# A nanobody against a type 11 methyltransferase

The nanobody covers a patch of strand and loop on a type 11 methyltransferase from candidate-phyla bacteria. Its CDR3 runs along the target's N-terminal segment, while CDR1 and CDR2 reach nearby loops and a helix, where several aromatic side chains offer a nonpolar surface. All structures and binding outcomes here are computed, not measured.

Target sequence: MNIKTQLRFLDPKEILATSGIQKGETVADFGCGNGFYPVAAALMVGNEGQVYAIDVKAEALEATVSAAKHEGLSNIYTVRHDLELPGVKINDNSCDVVILSGILHLSKLQKNVLKETYRVLKTGGRIIAIEWKKEKLPFGPNINDRISEQQMNDMLTKSGFRLQGEMPADTFHYALIYIK

Starting nanobody: EVQLQASGGGLVQAGGSLRLSCAASGRTSSIILTAWFRQAPGKEREFVTAILTADDSTSYTDSVKGRFTISRDNAKNTVYLEMNSLKPEDTAVYYCATITAYRDVELDVPEDWDYWGQGTQVTVSS

Backbone model:
Amino acid sequence: MNIKTQLRFLDPKEILATSGIQKGETVADFGCGNGFYPVAAALMVGNEGQVYAIDVKAEALEATVSAAKHEGLSNIYTVRHDLELPGVKINDNSCDVVILSGILHLSKLQKNVLKETYRVLKTGGRIIAIEWKKEKLPFGPNINDRISEQQMNDMLTKSGFRLQGEMPADTFHYALIYIK
Amino acid sequence: EVQLQASGGGLVQAGGSLRLSCAASGRTSSIILTAWFRQAPGKEREFVTAILTADDSTSYTDSVKGRFTISRDNAKNTVYLEMNSLKPEDTAVYYCATITAYRDVELDVPEDWDYWGQGTQVTVSS
Repeated sequence: MNIKTQLRFLDPKEILATSGIQKGETVADFGCGNGFYPVAAALMVGNEGQVYAIDVKAEALEATVSAAKHEGLSNIYTVRHDLELPGVKINDNSCDVVILSGILHLSKLQKNVLKETYRVLKTGGRIIAIEWKKEKLPFGPNINDRISEQQMNDMLTKSGFRLQGEMPADTFHYALIYIK
Repeated sequence: EVQLQASGGGLVQAGGSLRLSCAASGRTSSIILTAWFRQAPGKEREFVTAILTADDSTSYTDSVKGRFTISRDNAKNTVYLEMNSLKPEDTAVYYCATITAYRDVELDVPEDWDYWGQGTQVTVSS
């Protein structure tokens, strides 16, 4: 492995800075992991907004709660749910934003995840899609499991979303905004 | 202000195994990246492996691929290095280190790492 390459790590807050997330908005993070994006989103929406952090793993939700407490945040709500199944406990047309960070390359039923995304988003609501670049890098999943930007666009447009734009990201990831 | 405690070193015959631990305390929620470095006598400290906190993805230097495994236990704030098929060339003091700030880094540049544990000696006899 060649590790001499200068690697840029961007703060999730900086990645989300160009997303258009506004104070008071409702954000759902599908596949919240260790809580990096829910915390960043919660800071942006403020106390009058809210964030739903969804994961199938109890330990991911626990890590997210811990991260929220360390930041003094009270507007993150955890939901344990397998997003390949319908019926996540979020109302239809209730979210301004859904974050899909690192979840789609892990899913065997991506169409089902996107169906729930479509259901919970308001008309005019946005997807922030963040995934590993499909190139050889010192970190990340096997390159064959990665989703190229073209594959992402094909999948999301087939699910009824329109590409709105690209966001700056880091050495490892691309970030795209889609609209319902 | 992260504190790191590395442990688990020892003497082992070639072909043997050891597991190192790096326990973190303090502001552990700020940890972005945890790595193991090693320093053999008379040599510079060199990068061995790293793990990302966000998704547990890993990176390894070529000389240890397939023999060493880095892993993380979030509940214990501990990173492990499982070393198998040890060779005399693996003899070194092993250090864990963390990056806690978002910036440009080169993984194999020790000066780019924010906090360091004390070393633990690994000695592999032939």

Residues are numbered sequentially along each chain, not by an antibody scheme. Each design is made from the running best, initially the starting nanobody.

## Design 1: E106R and D108F

With E106R and D108F on the binder, predicted binding goes up against the running best. Both sit in CDR3. R106 rests against target Q6 as the glutamate did, while F108 lies on target T5, where the aspartate touched target K4. The binder also picks up contacts with target F9, W132 and F139, although its A54 loses a backbone hydrogen bond to target N34.

Less negative charge or more nonpolar surface may suit this segment, but neither mutation can be credited alone. Both are carried forward.

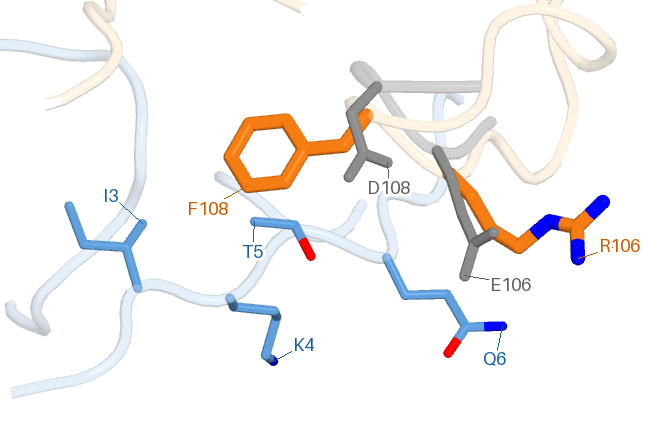
E106R and D108F beside target K4, T5 and Q6, with old side chains in gray, new ones in orange and target residues in blue. The close-ups each come from a single predicted structure, whose polar contacts are dashed; the text goes by what most predictions agree on, which may be fewer bonds.

## Design 2: R106T

The predicted effect of R106T on affinity is detrimental. The threonine touches target K4 in place of Q6, and the neighbouring binder L107 no longer lies against target T5. A long side chain may be needed to reach Q6, since glutamate and arginine both manage it despite their opposite charges. R106 stays.

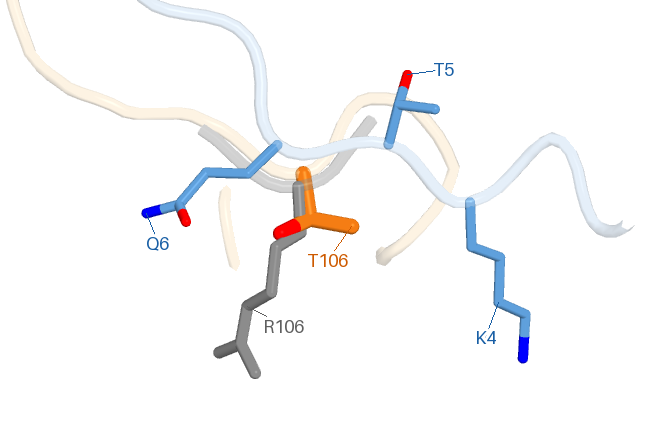
R106T with target K4, T5 and Q6.

## Design 3: D104S and L107Y

D104S and L107Y together are flagged for a predicted loss of affinity. In CDR3, position 104 exchanges target R8 for Q6. Binder L107 nestles among target T5, L7 and F139 and makes a main-chain hydrogen bond with T5. The tyrosine keeps L7 and reaches target P138, but gives up F139 and T5, hydrogen bond included.

The ring may be too bulky for that space, though the serine could share the blame. Neither mutation is kept.

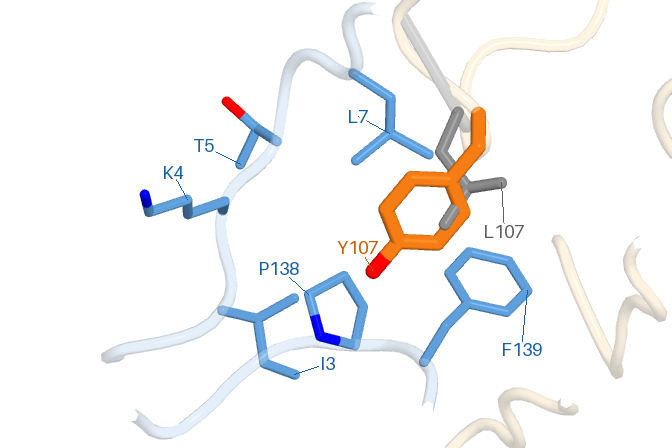
L107Y with target T5, L7, P138 and F139.

## Design 4: A54S

By the model's reckoning, the A54S variant is about as good a binder as the running best. This CDR2 alanine only grazes target N34 and F36, and serine sits more firmly against F36. Its hydroxyl makes no new hydrogen bond to the target, which may be why the closer contact counts for little. A54 is retained.

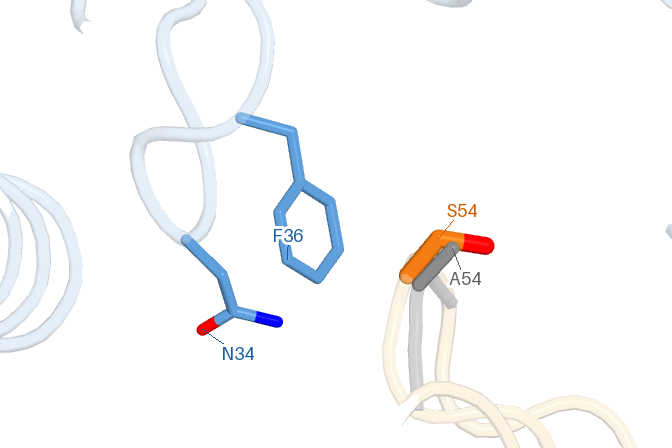
A54S beside target N34 and F36.

## Design 5: L33Y

L33Y on the binder takes predicted binding down from the running best. Either side chain at this CDR1 position touches target F139, but CDR2 rearranges its contacts. Binder S57 moves from target F139 to W132, binder L52 and D55 leave W132, and binder A54 gains target F9 and a backbone hydrogen bond to target N34.

The larger, more polar tyrosine may crowd this hydrophobic cluster, although such mixed changes do not settle the cause. The leucine stays.

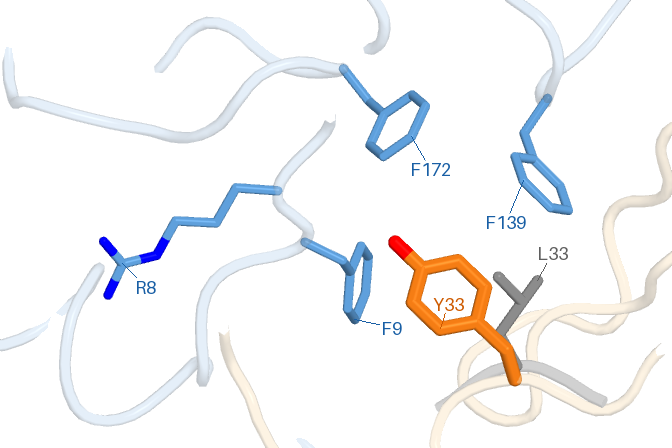
L33Y with target F9, F139 and F172.

## Design 6: L107A

L107A is expected to have a detrimental effect on affinity. Alanine still touches target L7 but loses target F139 and T5, along with the main-chain hydrogen bond to T5. Binder F108 finds target M1 and P138, without making up the difference.

Tyrosine lost the same contacts, which suggests that leucine is well sized to bridge the target's N-terminal segment and its F139 loop. L107 remains.

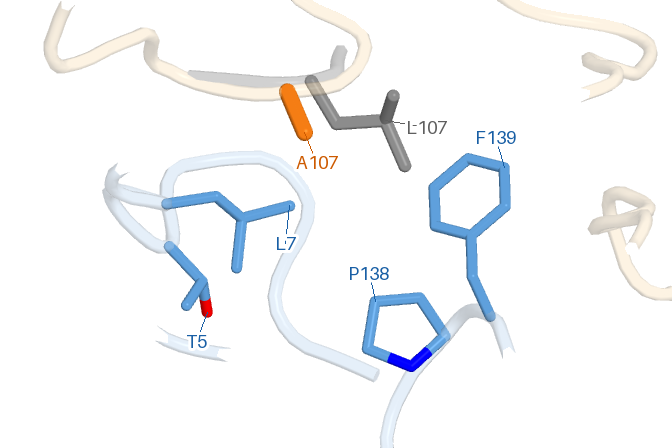
L107A with target T5, L7, P138 and F139.

## Design 7: Y102I

The prediction flags Y102I for a loss of affinity. This CDR3 tyrosine spreads across target F9, L10, D11 and P12, where the strand leads into a helix. Isoleucine retains only D11 of these and adds target E14. That leaves a nonpolar side chain against acidic residues, probably a poor exchange for the broad face of a ring. The mutation is dropped.

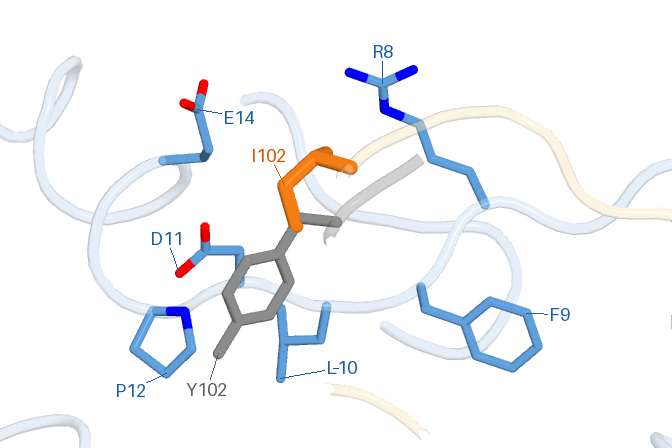
Y102I with target F9, L10, D11, P12 and E14.

## Design 8: A54P and Y102I

The model rates the variant with A54P and Y102I a weaker binder than the running best. In CDR2, proline reaches target P12 and makes a backbone hydrogen bond to target N34. Binder I102 touches target L10 and E14 but misses F9, D11 and P12, and binder L107 loses its main-chain bond to target T5.

Y102I is already unfavourable alone, and the proline's new contacts do not rescue it. Neither mutation goes forward.

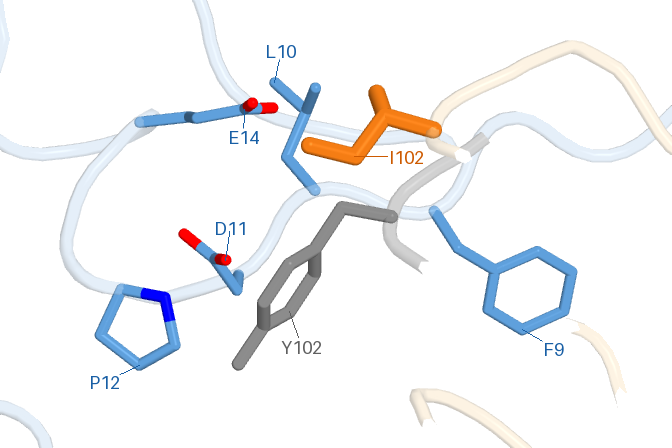
Y102I beside target F9, L10, P12 and E14.

## Design 9: V105S

With V105S on the binder, predicted binding falls far below the running best. This CDR3 position keeps its main-chain hydrogen bond with target L7, but serine loses the valine's contact with target F9. Binder S57 also comes off target F139.

Since the backbone pairing survives, the cost probably lies in the side chain. Valine covers the phenylalanine with nonpolar surface, which a small hydroxyl-bearing residue cannot supply. V105 is kept.

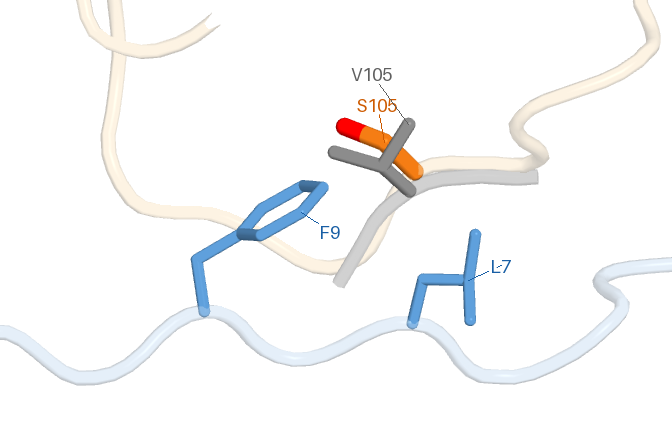
V105S with target L7 and F9.

## Design 10: I99V

The computed effect of I99V on affinity is beneficial. Neither residue at this CDR3 position makes a lasting contact with the target. Elsewhere, binder A54 regains its backbone hydrogen bond to target N34, and binder D104 regains target Q6. Binder S57 replaces L52 and D55 against target W132, while losing its hydrogen bond to the backbone of target G140.

Removing a methyl group may let the loops settle differently, but the contacts do not explain the gain. V99 joins R106 and F108 in the running best.

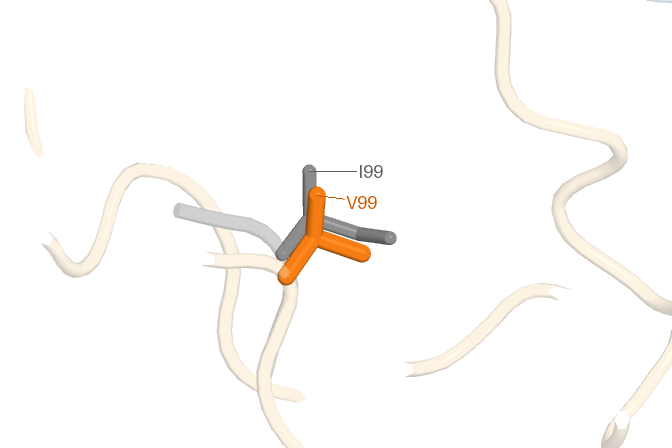
I99V, with no target residue close enough to be drawn.

## Design 11: W113Y

W113Y is flagged for a predicted gain in affinity. Near the end of CDR3, neither tryptophan nor tyrosine consistently touches the target. Binder L107 recovers its main-chain bond with target T5, and binder F108 returns to T5 as well. In exchange, binder S59, D104 and R106 lose contact with target P138, Q6 and K4, respectively.

The smaller ring may help seat CDR3 along the target, though any such effect would be indirect. Y113 is carried forward.

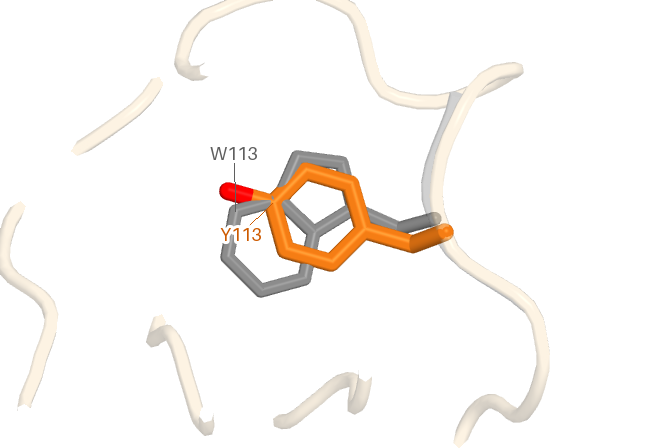
W113Y, with no target residue near enough to show.

## Design 12: D55E and R103Y

As modelled, the variant with D55E and R103Y is a far weaker binder than the running best. In CDR2, D55 only brushes target N34 and W132, whereas the longer glutamate lies on W132 and hydrogen-bonds to target H173. In CDR3, R103 pairs its backbone with target F9, while the tyrosine loses that bond and merely skims target L7 and F9.

The lost pairing plausibly outweighs the glutamate's new contacts, but the two mutations are not separated here. Both are discarded.

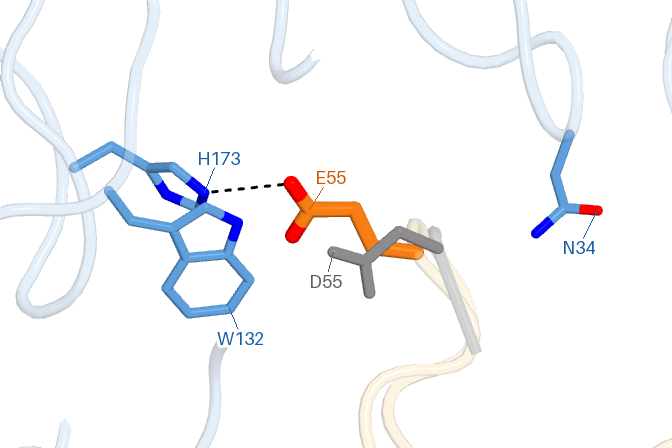
D55E with target N34, W132 and H173.

## Design 13: A101S

A101S on the binder leaves predicted binding roughly level with the running best. Neither side chain at this CDR3 position holds a contact with the target, and the rest of the interface is unchanged. There seems to be room for a hydroxyl but no use for it, so A101 stays.

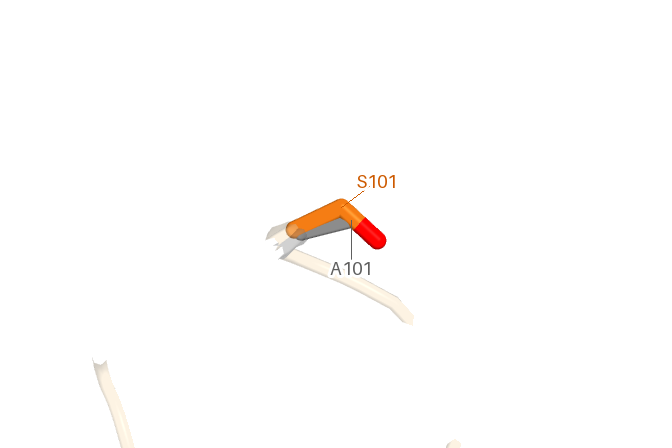
A101S, with no target residue within drawing range.

## Design 14: I32H

The modelled effect of I32H on affinity is detrimental. Histidine touches target F9 just as the isoleucine does, but binder S29, also in CDR1, loses target H70. The polar imidazole may be a poorer partner for phenylalanine than an aliphatic chain, or its shape may shift the loop. I32 is retained.

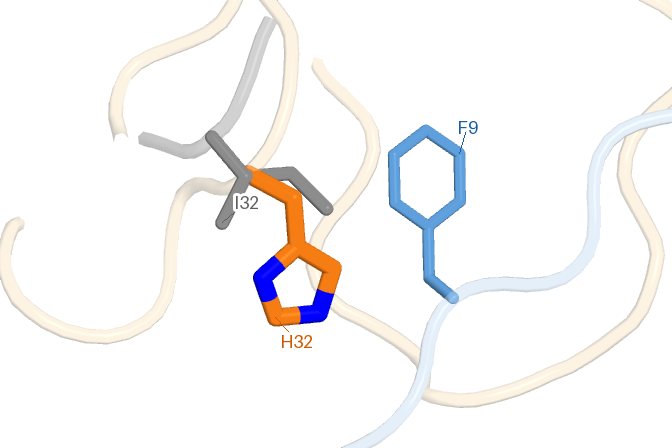
I32H beside target F9.

## Design 15: Y102V

The prediction flags Y102V for a large loss of affinity. Valine gives up the whole stretch from target F9 to P12 and touches only target E14. Next door, binder R103 loses its main-chain bond with target F9, while binder S29 and A54 come away from target H70 and F36, respectively.

This suggests that the tyrosine both covers the target and positions the adjacent backbone for pairing. Y102 stays.

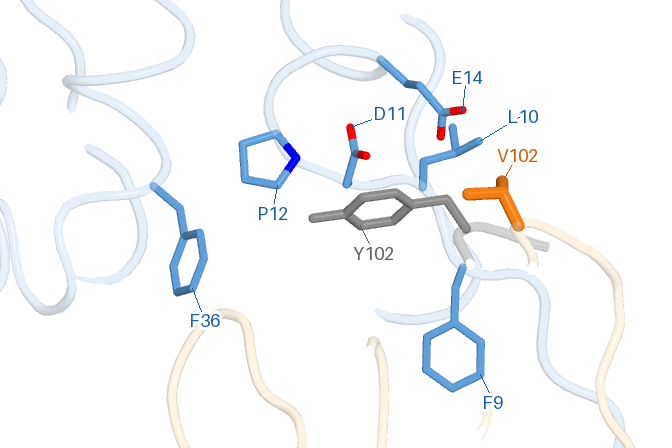
Y102V with target F9, L10, D11, P12 and E14.

## Design 16: T53D and Y102N

By the model's reckoning, the variant with T53D and Y102N binds far more weakly than the running best. In CDR2, T53 lies on target F36 and makes a backbone hydrogen bond to target N34, while aspartate hardly reaches either. Binder N102 hydrogen-bonds to target E14 but abandons the tyrosine's contacts, and the pairing of binder R103 with target F9 is again lost.

Both mutations trade packing surface for polarity. The other replacements of Y102 make it a likely contributor, but the share due to T53D is unknown. Neither is kept.

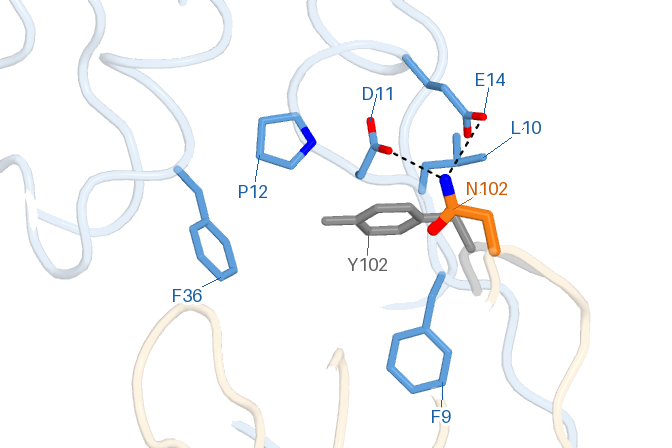
Y102N with target F9, L10, D11, P12 and E14.

## The final design

The best overall is design 11, carrying I99V, E106R, D108F and W113Y. It is predicted to bind far better than the starting nanobody, and its interface is modelled with confidence.

Final sequence: EVQLQASGGGLVQAGGSLRLSCAASGRTSSIILTAWFRQAPGKEREFVTAILTADDSTSYTDSVKGRFTISRDNAKNTVYLEMNSLKPEDTAVYYCATVTAYRDVRLFVPEDYDYWGQGTQVTVSS

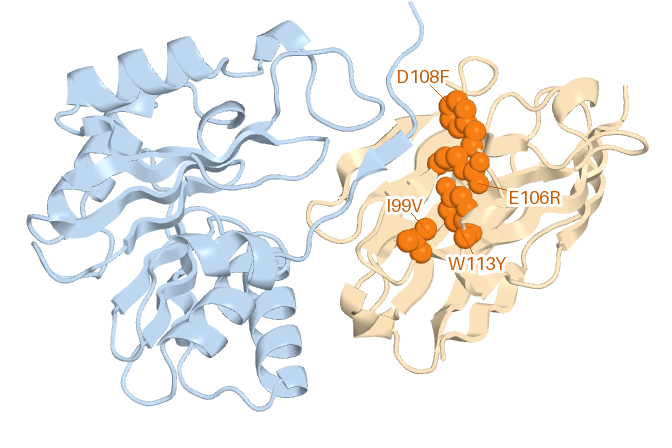
The whole final complex, with the target in pale blue, the binder in pale orange and side chains that differ from the start as orange spheres.

## What this target wants from a binder

The predictions favour a CDR3 that pairs with the target's N-terminal backbone, joining binder R103, V105 and L107 to target F9, L7 and T5, respectively. Along that loop they prefer a broad tyrosine ring at 102, a nonpolar valine at 105 and a mid-sized leucine at 107. A long arginine at 106 and an aromatic phenylalanine at 108 are favoured as a pair.

Around target F9 and F139, the models favour aliphatic side chains at binder 32 and 33. Binder L52 completes that cluster and binder T53 meets target N34 and F36, though neither is tested alone. Away from direct contact, the somewhat smaller V99 and Y113 improve predicted binding, while serine at binder 54 or 101 makes little difference.

The predictions argue against replacing the binder's ring at 102 with a smaller side chain, putting polar residues at 32 or 105, enlarging 33 to tyrosine, or shortening 106 or 107. New side-chain hydrogen bonds do not rescue the designs that also lose the backbone pairing with target F9.